User: The target is YjbR protein from Allokutzneria.

Target sequence: MPLSSAVRQRCRAFLPPNEALHYLFPAMASADRYGGSFGVIVAVTERKVVVLACSPFSHDRPESVWAEHPRATELGPVETGAGPTITLGDLVMEFDDEYVAVVCAADAELSGDYAMPPDPLPDL

Starting antibody Fv: VH: EVQLVQSGAEVKKPGESLKISCKGSGYGFILPNAGWVRQMPGKGLEWMGIIVVESGRTRYSPSFQGQVTISADKSISTAYLQWSSLKASDTAMYYCARLVSESPDSKTLIWGQGTMVTVSS VL: DIQMTQSPSTLSASVGDRVTITCRASQSIYDGLAWYQQRPGKAPKLLIYKASSLESGVPSRFSGSGSGTEFTLTISSLQPDDFATYYCQHADADDESITFGQGTKVEIK

Structure prediction before any mutation:
């Protein structure tokens, strides 16, 4: 499901106020290969990758910062099988196909110099 | 396989305090939430409330607000249910359960084995 | 808040019988209904989620149907292990609450 402007605004509450938010995508996260899953929203700012944990009742409502990673952290590679997944820190995250491009764009930003070119898609 | 493992059965007197636990077990498991369900002898299932383990945020069913305390220790993936002063009417089976989202509209529960609490004079 | 009403409260049946249990929601819950089996002295066990999806490891004699406000759990041919109490359940995102039906006890005739 696409993230609404309301969801984006809720995520902003957990991020530094003047830090540019570049990428945002929802996922289902699991901390082990047999384990429980929970909703997350991953926010990629100019300086960090922030994992926001969501309400167990509503995956569009972030409630806390689960983890922060340096911006230099790669999100990929995207693994394909029953659906697209990545591993970020200790979490395995599954997300909808529509967000593969977001993950790839965030990583492509890392492979260029600090100033990304205006064409963010797809360097295939 | 992830299991919710609860603390053992308790026999208590009215007025005593009690804290029972529910631990997510499994290699590398992080417990994201834990709910509690009461089942009085011969009765149905009653939702008591839930804690989001990472944040510590709780939500109580109105019938249980102020009657019990739900808490967690995220460092050991453990949730707790606590009474400051037990009553005989607190005699029941208590289940912990983890809420799992199957879809936006469908949430299900993974259950612990239960903790029997008996309060008698 | 959403109320879940099961019927019947108690049902007497024999091995081999077809058993039908219903659950009504006070307002539409779409397909957001789960069914649990609880054998005496045991924790509830998930049978059906999303109204009609069979949980892994659950025998195919169990099936669920319905959407909106009316839901049915069916056991096509009752087995000895199926004498238990059955509960329907919904989770309300607005209230952050779980509601169970009052339960249906399936007893040996």
């Amino acid at each position: 499901m696409p993230l609404s402007s309301a969801v984006r605004q809720r995520c902003r509450a957990f991020l530094p106020p003047n830090e540019a938010l570049h990428y945002l995508f929802p996922a289902m996260a699991s901390a082990d290969r047999y384990g429980g899953s929970f909703g997350v929203i991953v926010a990629v700012t100019e300086r960090k990758v922030v994992v926001l944990a969501c309400s167990p009742f509503s995956h569009d409502r972030p409630e806390s910062v689960w983890a922060e990673h340096p911006r230099a952290t790669e999100l990929g590679p995207v693994e394909t099988g029953a659906g697209p997944t990545i591993t970020l820190g200790d979490l395995v995250m599954e997300f909808d196909d529509e967000y593969v491009a977001v993950v790839c764009a965030a990583d492509a930003e890392l492979s260029g110099d600090y100033a990304m070119p205006p064409d963010p898609l797809p360097d295939l | 396989e992830v299991q919710l493992v609860q603390s053992g059965a308790e026999v208590k007197k009215p007025g005593e305090s009690l804290k029972i636990s529910c631990k997510g077990s499994g290699y590398g498991f992080i417990l994201p939430n834990a709910g509690w369900v009461r089942q009085m002898p011969g009765k149905g299932l009653e939702w008591m409330g839930i804690i989001v383990v990472e944040s510590g945020r709780t939500r109580y069913s109105p019938s249980f607000q102020g009657q019990v305390t739900i808490s967690a220790d995220k460092s050991i993936s453990t949730a707790y249910l606590q009474w400051s002063s037990l009553k005989a009417s607190d005699t029941a089976m208590y289940y912990c359960a983890r809420l799992v989202s199957e879809s936006p509209d469908s949430k299900t529960l993974i259950w612990g084995q239960g903790t029997m609490v008996t309060v008698s004079s | 808040d959403i109320q879940m009403t099961q019927s019947p409260s108690t049902l007497s049946a024999s091995v081999g019988d077809r058993v039908t249990i219903t659950c009504r929601a006070s307002q539409s819950i779409y397909d957001g209904l789960a069914w649990y089996q609880q054998r005496p002295g045991k924790a509830p066990k998930l049978l059906i989620y999303k109204a009609s999806s069979l949980e892994s490891g659950v025998p195919s004699r169990f099936s669920g149907s319905g959407s909106g406000t009316e839901f049915t759990l069916t056991i096509s041919s009752l087995q000895p292990d199926d004498f238990a109490t059955y509960y329907c359940q919904h989770a309300d995102a607005d209230d952050e609450s779980i509601t169970f039906g009052q339960g249906t006890k399936v007893e040996i005739k």

Model: All structures and binding changes described here are computed predictions, not experimental observations.

User: Numbering each chain sequentially, what does heavy leucine 99 to tyrosine do?

Model: It is predicted to be damaging. Leu99, in CDR-H3, lies against Pro56 and Phe57 in a target loop. The tyrosine variant has no reliable pose, so its contacts are unknown, but the larger ring may not fit there.

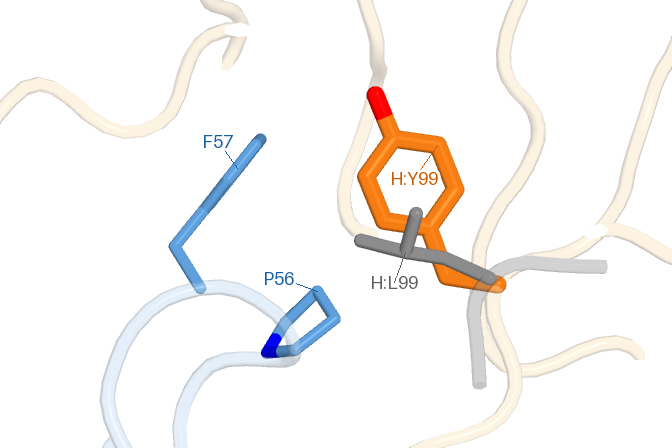
Heavy leucine 99 to tyrosine near target Pro56 and Phe57, with the old side chain gray, the new one orange and target residues blue. The close-ups each come from a single predicted structure, whose polar contacts are dashed; the discussion ignores those that don't recur across predictions.

User: What about heavy lysine 107 to arginine with light serine 97 to threonine?

Model: Predicted affinity increases, and this becomes the template. Heavy Lys107 rests against target Phe57; arginine keeps that contact and adds hydrogen bonds to the backbone of Pro56 and Phe57. Light residue 97 only grazes Phe57 either way, while light Glu96 gains a salt bridge to target Arg61. Arginine's extra hydrogen-bond donors plausibly help, though neither mutation is tested alone.

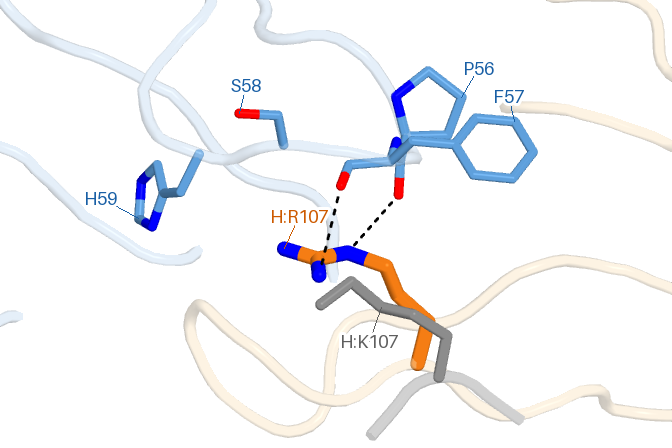
Heavy lysine 107 to arginine, with target Pro56, Phe57, Ser58 and His59.

User: And heavy leucine 99 to glutamate?

Model: It ranks far lower, and the template stays. No dependable pose emerges. Replacing leucine's greasy contact with target Pro56 and Phe57 by a charge is probably costly, since a carboxylate there would give up water without an obvious partner.

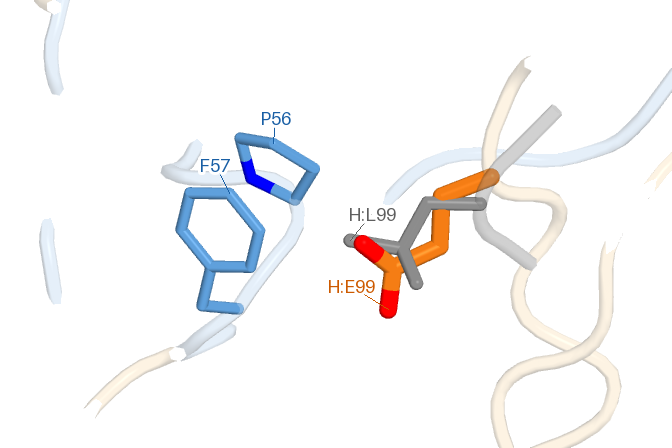
Heavy leucine 99 to glutamate beside target Pro56 and Phe57.

User: How does heavy glutamate 54 to tryptophan fare with light aspartate 92 to valine?

Model: The pair is predicted to be tolerated, with no clear gain, and is not kept. In CDR-H2, Glu54 touches target Trp66; tryptophan also reaches Phe38 and Ala53 and hydrogen bonds to Ser64. Light residue 92 stays at the fringe of Phe57. Light Ala93 loses a backbone hydrogen bond to target Arg61, which may offset the added contact.

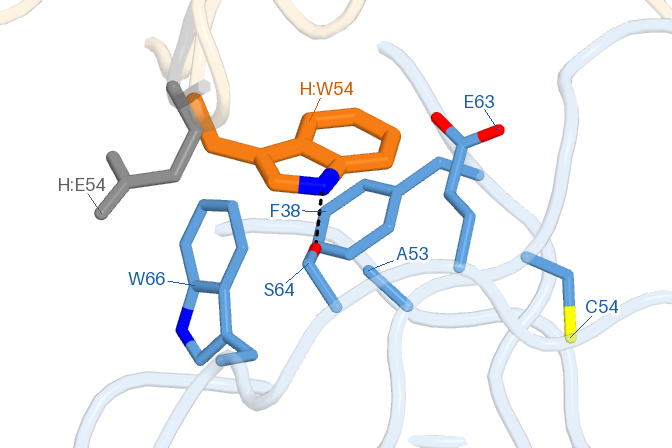
Heavy glutamate 54 to tryptophan, with target Phe38, Ala53, Ser64 and Trp66.

User: What happens with heavy valine 52 to leucine and light glutamate 96 to asparagine?

Model: This is a much poorer predicted binder and is dropped. In the template, heavy Val52 contacts target Pro56. Light Glu96, in CDR-L3, hydrogen bonds to target Ser55, lies against Phe57 and pairs with Arg61, though it also sits near the like-charged Glu63. The variant's pose is uncertain, and either mutation could be responsible.

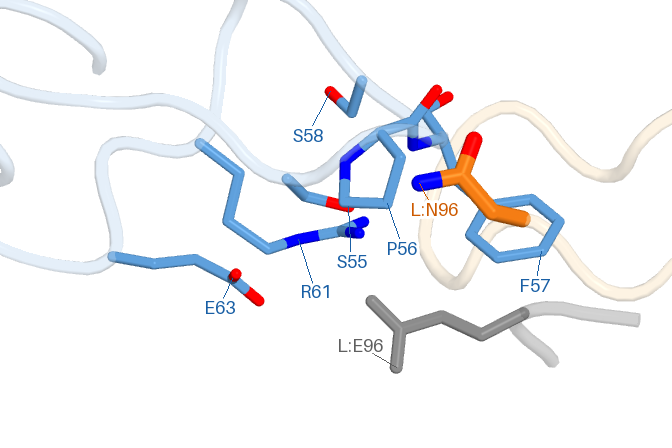
Light glutamate 96 to asparagine, overlaid on the template's pose near target Ser55, Phe57, Arg61 and Glu63.

User: Suppose light glutamate 96 to asparagine comes with heavy glycine 28 to alanine instead?

Model: Predicted affinity falls sharply, again without a trustworthy pose, so the template stands. Heavy Gly28 only brushes target Arg33. The shared asparagine is the likelier cause in both trials, being shorter than glutamate and unable to form a salt bridge, but it is never tried alone.

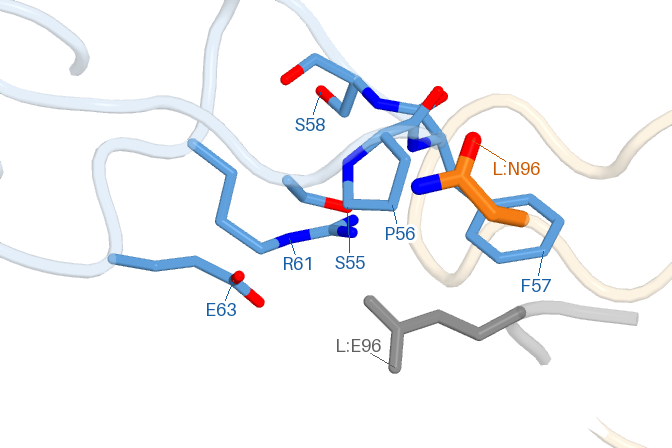
Light glutamate 96 to asparagine in this variant, placed on the template's pose beside target Ser55, Phe57 and Arg61.

User: And light alanine 91 to arginine with light glutamate 96 to phenylalanine?

Model: That combination is predicted to bind far worse and is set aside. Both original residues touch target Phe57, and the variant cannot be placed with confidence. Arginine may crowd the space that alanine fills, while phenylalanine cannot supply glutamate's polar bonds.

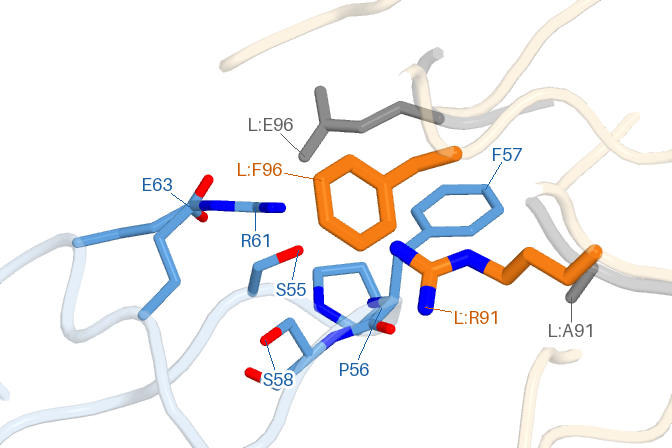
Light alanine 91 to arginine and glutamate 96 to phenylalanine, overlaid on the template's pose around target Ser55, Phe57 and Arg61.

User: What about heavy phenylalanine 29 to tyrosine and heavy isoleucine 50 to phenylalanine?

Model: The ranking is essentially unchanged, and so is the template. Heavy Phe29 leans on target Arg33, whereas tyrosine makes no lasting contact. At heavy 50, phenylalanine extends isoleucine's contact with target Phe57 to Pro56. Light Glu96 loses its salt bridge, so gains and losses may cancel. That bridge alone seems unlikely to explain the earlier drops at light 96.

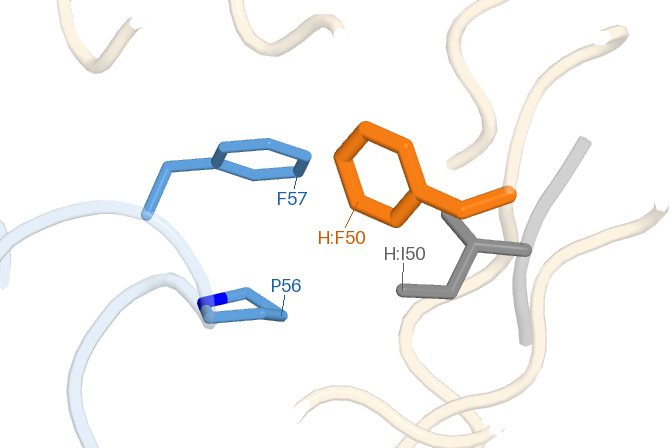
Heavy isoleucine 50 to phenylalanine, with target Pro56 and Phe57.

User: How about heavy asparagine 33 to methionine with heavy leucine 99 to valine?

Model: The variant ranks lower and is not adopted. Methionine settles against target Pro56, which asparagine hardly reaches, but the shorter valine loses Pro56 and keeps only Phe57. Heavy Arg107 also loses its hydrogen bond to Pro56, and light Ala93 its bond to Arg61. Valine may underfill the site, although methionine could share the blame.

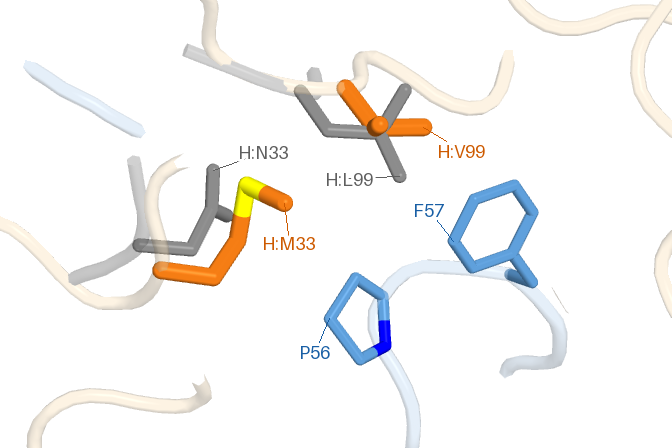
Heavy asparagine 33 to methionine and leucine 99 to valine, with target Pro56 and Phe57.

User: What does heavy proline 104 to tyrosine do?

Model: It is predicted to be advantageous and joins the template. This CDR-H3 proline has no stable contact, while tyrosine lies against target His59 and hydrogen bonds to Asp60. Heavy Arg98 and Val100 gain contacts with target Gly35 and Gly36, and heavy Ser101 pairs its backbone with that of Ser37. Removing proline's constraint may let the whole loop sit closer.

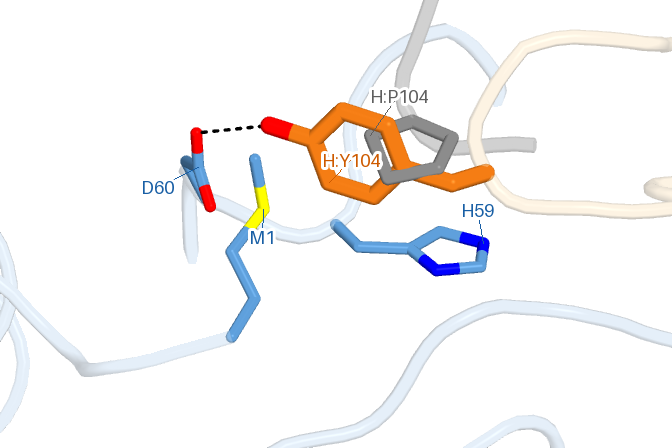
Heavy proline 104 to tyrosine, with target Met1, His59 and Asp60.

User: And heavy isoleucine 50 to leucine?

Model: Predicted affinity holds about level, so isoleucine stays. Both side chains touch target Phe57, and heavy Asn33 picks up contact with Pro56 to no evident benefit. Position 50 appears to accept several hydrophobic shapes.

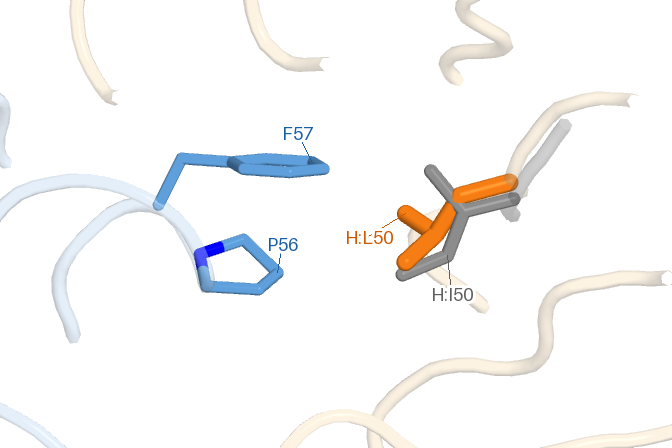
Heavy isoleucine 50 to leucine beside target Pro56 and Phe57.

User: What if heavy tyrosine 104 to proline is combined with heavy arginine 107 to tyrosine?

Model: The result ranks much lower and is discarded. Proline gives up the contacts with target His59 and Asp60. Tyr107 still touches Phe57 and bonds to its backbone, but loses the bond to Pro56. The pose shifts, breaking hydrogen bonds from heavy Ile30 to target Arg33 and heavy Arg98 to target Tyr34. Undoing the previous gain probably explains part of the drop.

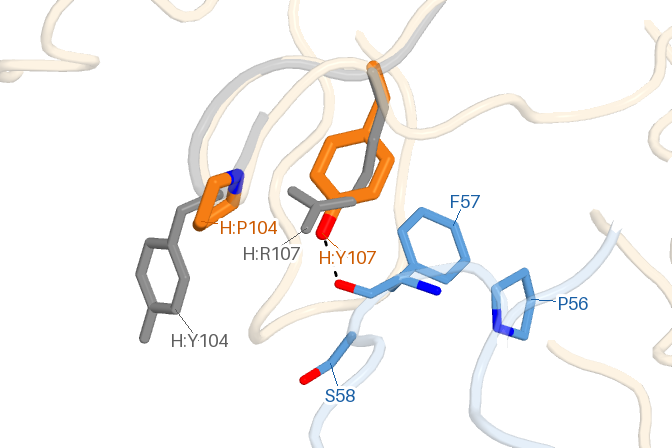
Heavy tyrosine 104 to proline and arginine 107 to tyrosine, with the old binder overlaid on the new pose near target Pro56, Phe57 and Ser58.

User: How do heavy asparagine 33 to aspartate and heavy arginine 107 to glutamine compare?

Model: Together they are predicted to bind worse, leaving the template in place. Aspartate makes closer contact with target Pro56, but brings a charge to a nonpolar ring. Glutamine only skims Pro56, Phe57 and His59, losing arginine's backbone hydrogen bonds. Either change could contribute.

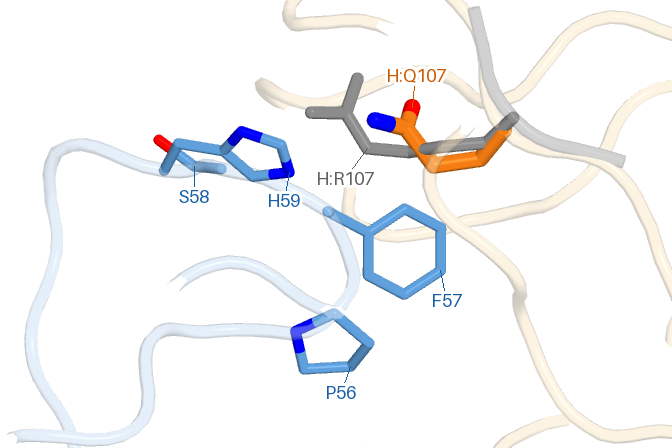
Heavy arginine 107 to glutamine, with target Pro56, Phe57 and His59.

User: What about heavy proline 32 to leucine with heavy leucine 99 to isoleucine?

Model: This is a better predicted binder and becomes the template. In CDR-H1, Pro32 touches only target Tyr34, while leucine reaches Tyr34, Phe38 and Trp66, an aromatic patch suited to a hydrophobic side chain. Heavy Ile99 keeps both Pro56 and Phe57, though heavy Arg107 loses its hydrogen bond to Phe57. The wider contact of Leu32 is a plausible cause, but the two mutations are not separated.

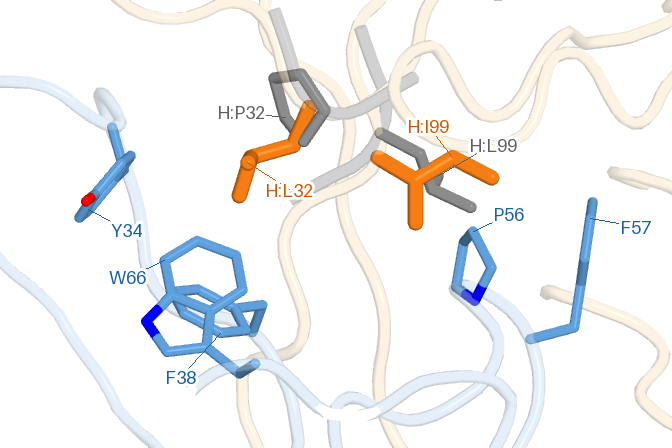
Heavy proline 32 to leucine and leucine 99 to isoleucine, with target Tyr34, Phe38, Pro56, Phe57 and Trp66.

User: And heavy serine 103 to arginine with heavy tyrosine 104 to leucine?

Model: Predicted affinity decreases greatly, and neither is kept. Serine grazes target Met28, and arginine finds no steady partner. Leucine contacts Met28 and His59, but loses tyrosine's contact with Met1 and its hydrogen bond to Asp60. That fits a preference for tyrosine, although arginine may also hurt.

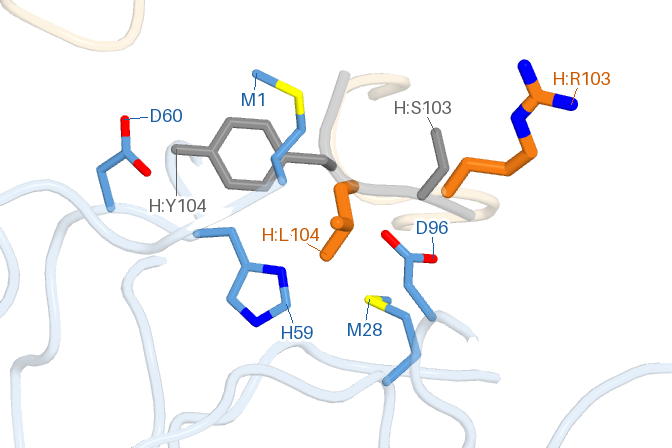
Heavy serine 103 to arginine and tyrosine 104 to leucine, with target Met1, Met28, His59 and Asp60.

User: Which design is best overall?

Model: The template carrying heavy Leu32, Ile99, Tyr104 and Arg107 with light Thr97. It ranks far higher than the start, with a confidently modelled interface.

Its sequence: VH: EVQLVQSGAEVKKPGESLKISCKGSGYGFILLNAGWVRQMPGKGLEWMGIIVVESGRTRYSPSFQGQVTISADKSISTAYLQWSSLKASDTAMYYCARIVSESYDSRTLIWGQGTMVTVSS VL: DIQMTQSPSTLSASVGDRVTITCRASQSIYDGLAWYQQRPGKAPKLLIYKASSLESGVPSRFSGSGSGTEFTLTISSLQPDDFATYYCQHADADDETITFGQGTKVEIK

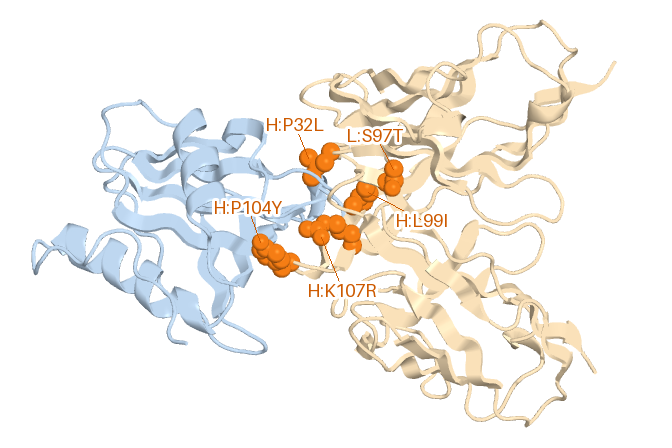
The whole final complex, with the target pale blue, the binder pale orange and side chains that differ from the start as orange spheres.

User: What does this target want from a binder?

Model: The predictions favor a hydrophobic cradle for target Pro56 and Phe57, formed by heavy 50, 52 and 99 and light 98. Heavy 50 allows some variety, while heavy 99 does best with leucine or isoleucine. Around that core, they favor arginine at heavy 107 to bond with the target backbone, and glutamate at light 96 to reach Ser55.

Tyrosine at heavy 104, facing target His59 and Asp60, is the only gain traced to a single mutation. Leucine at heavy 32 appears to suit the patch of Tyr34, Phe38 and Trp66. Heavy Ile30, Arg98 and Ser101 hold the target backbone between Arg33 and Ser37, while heavy Arg57 and light Asp94 form salt bridges to target Glu63 and Arg61, respectively.

The predictions argue against tyrosine or glutamate at heavy 99 and proline at heavy 104. Replacing light Glu96, heavy Tyr104 or heavy Arg107 also looks risky, though that evidence comes from paired mutations.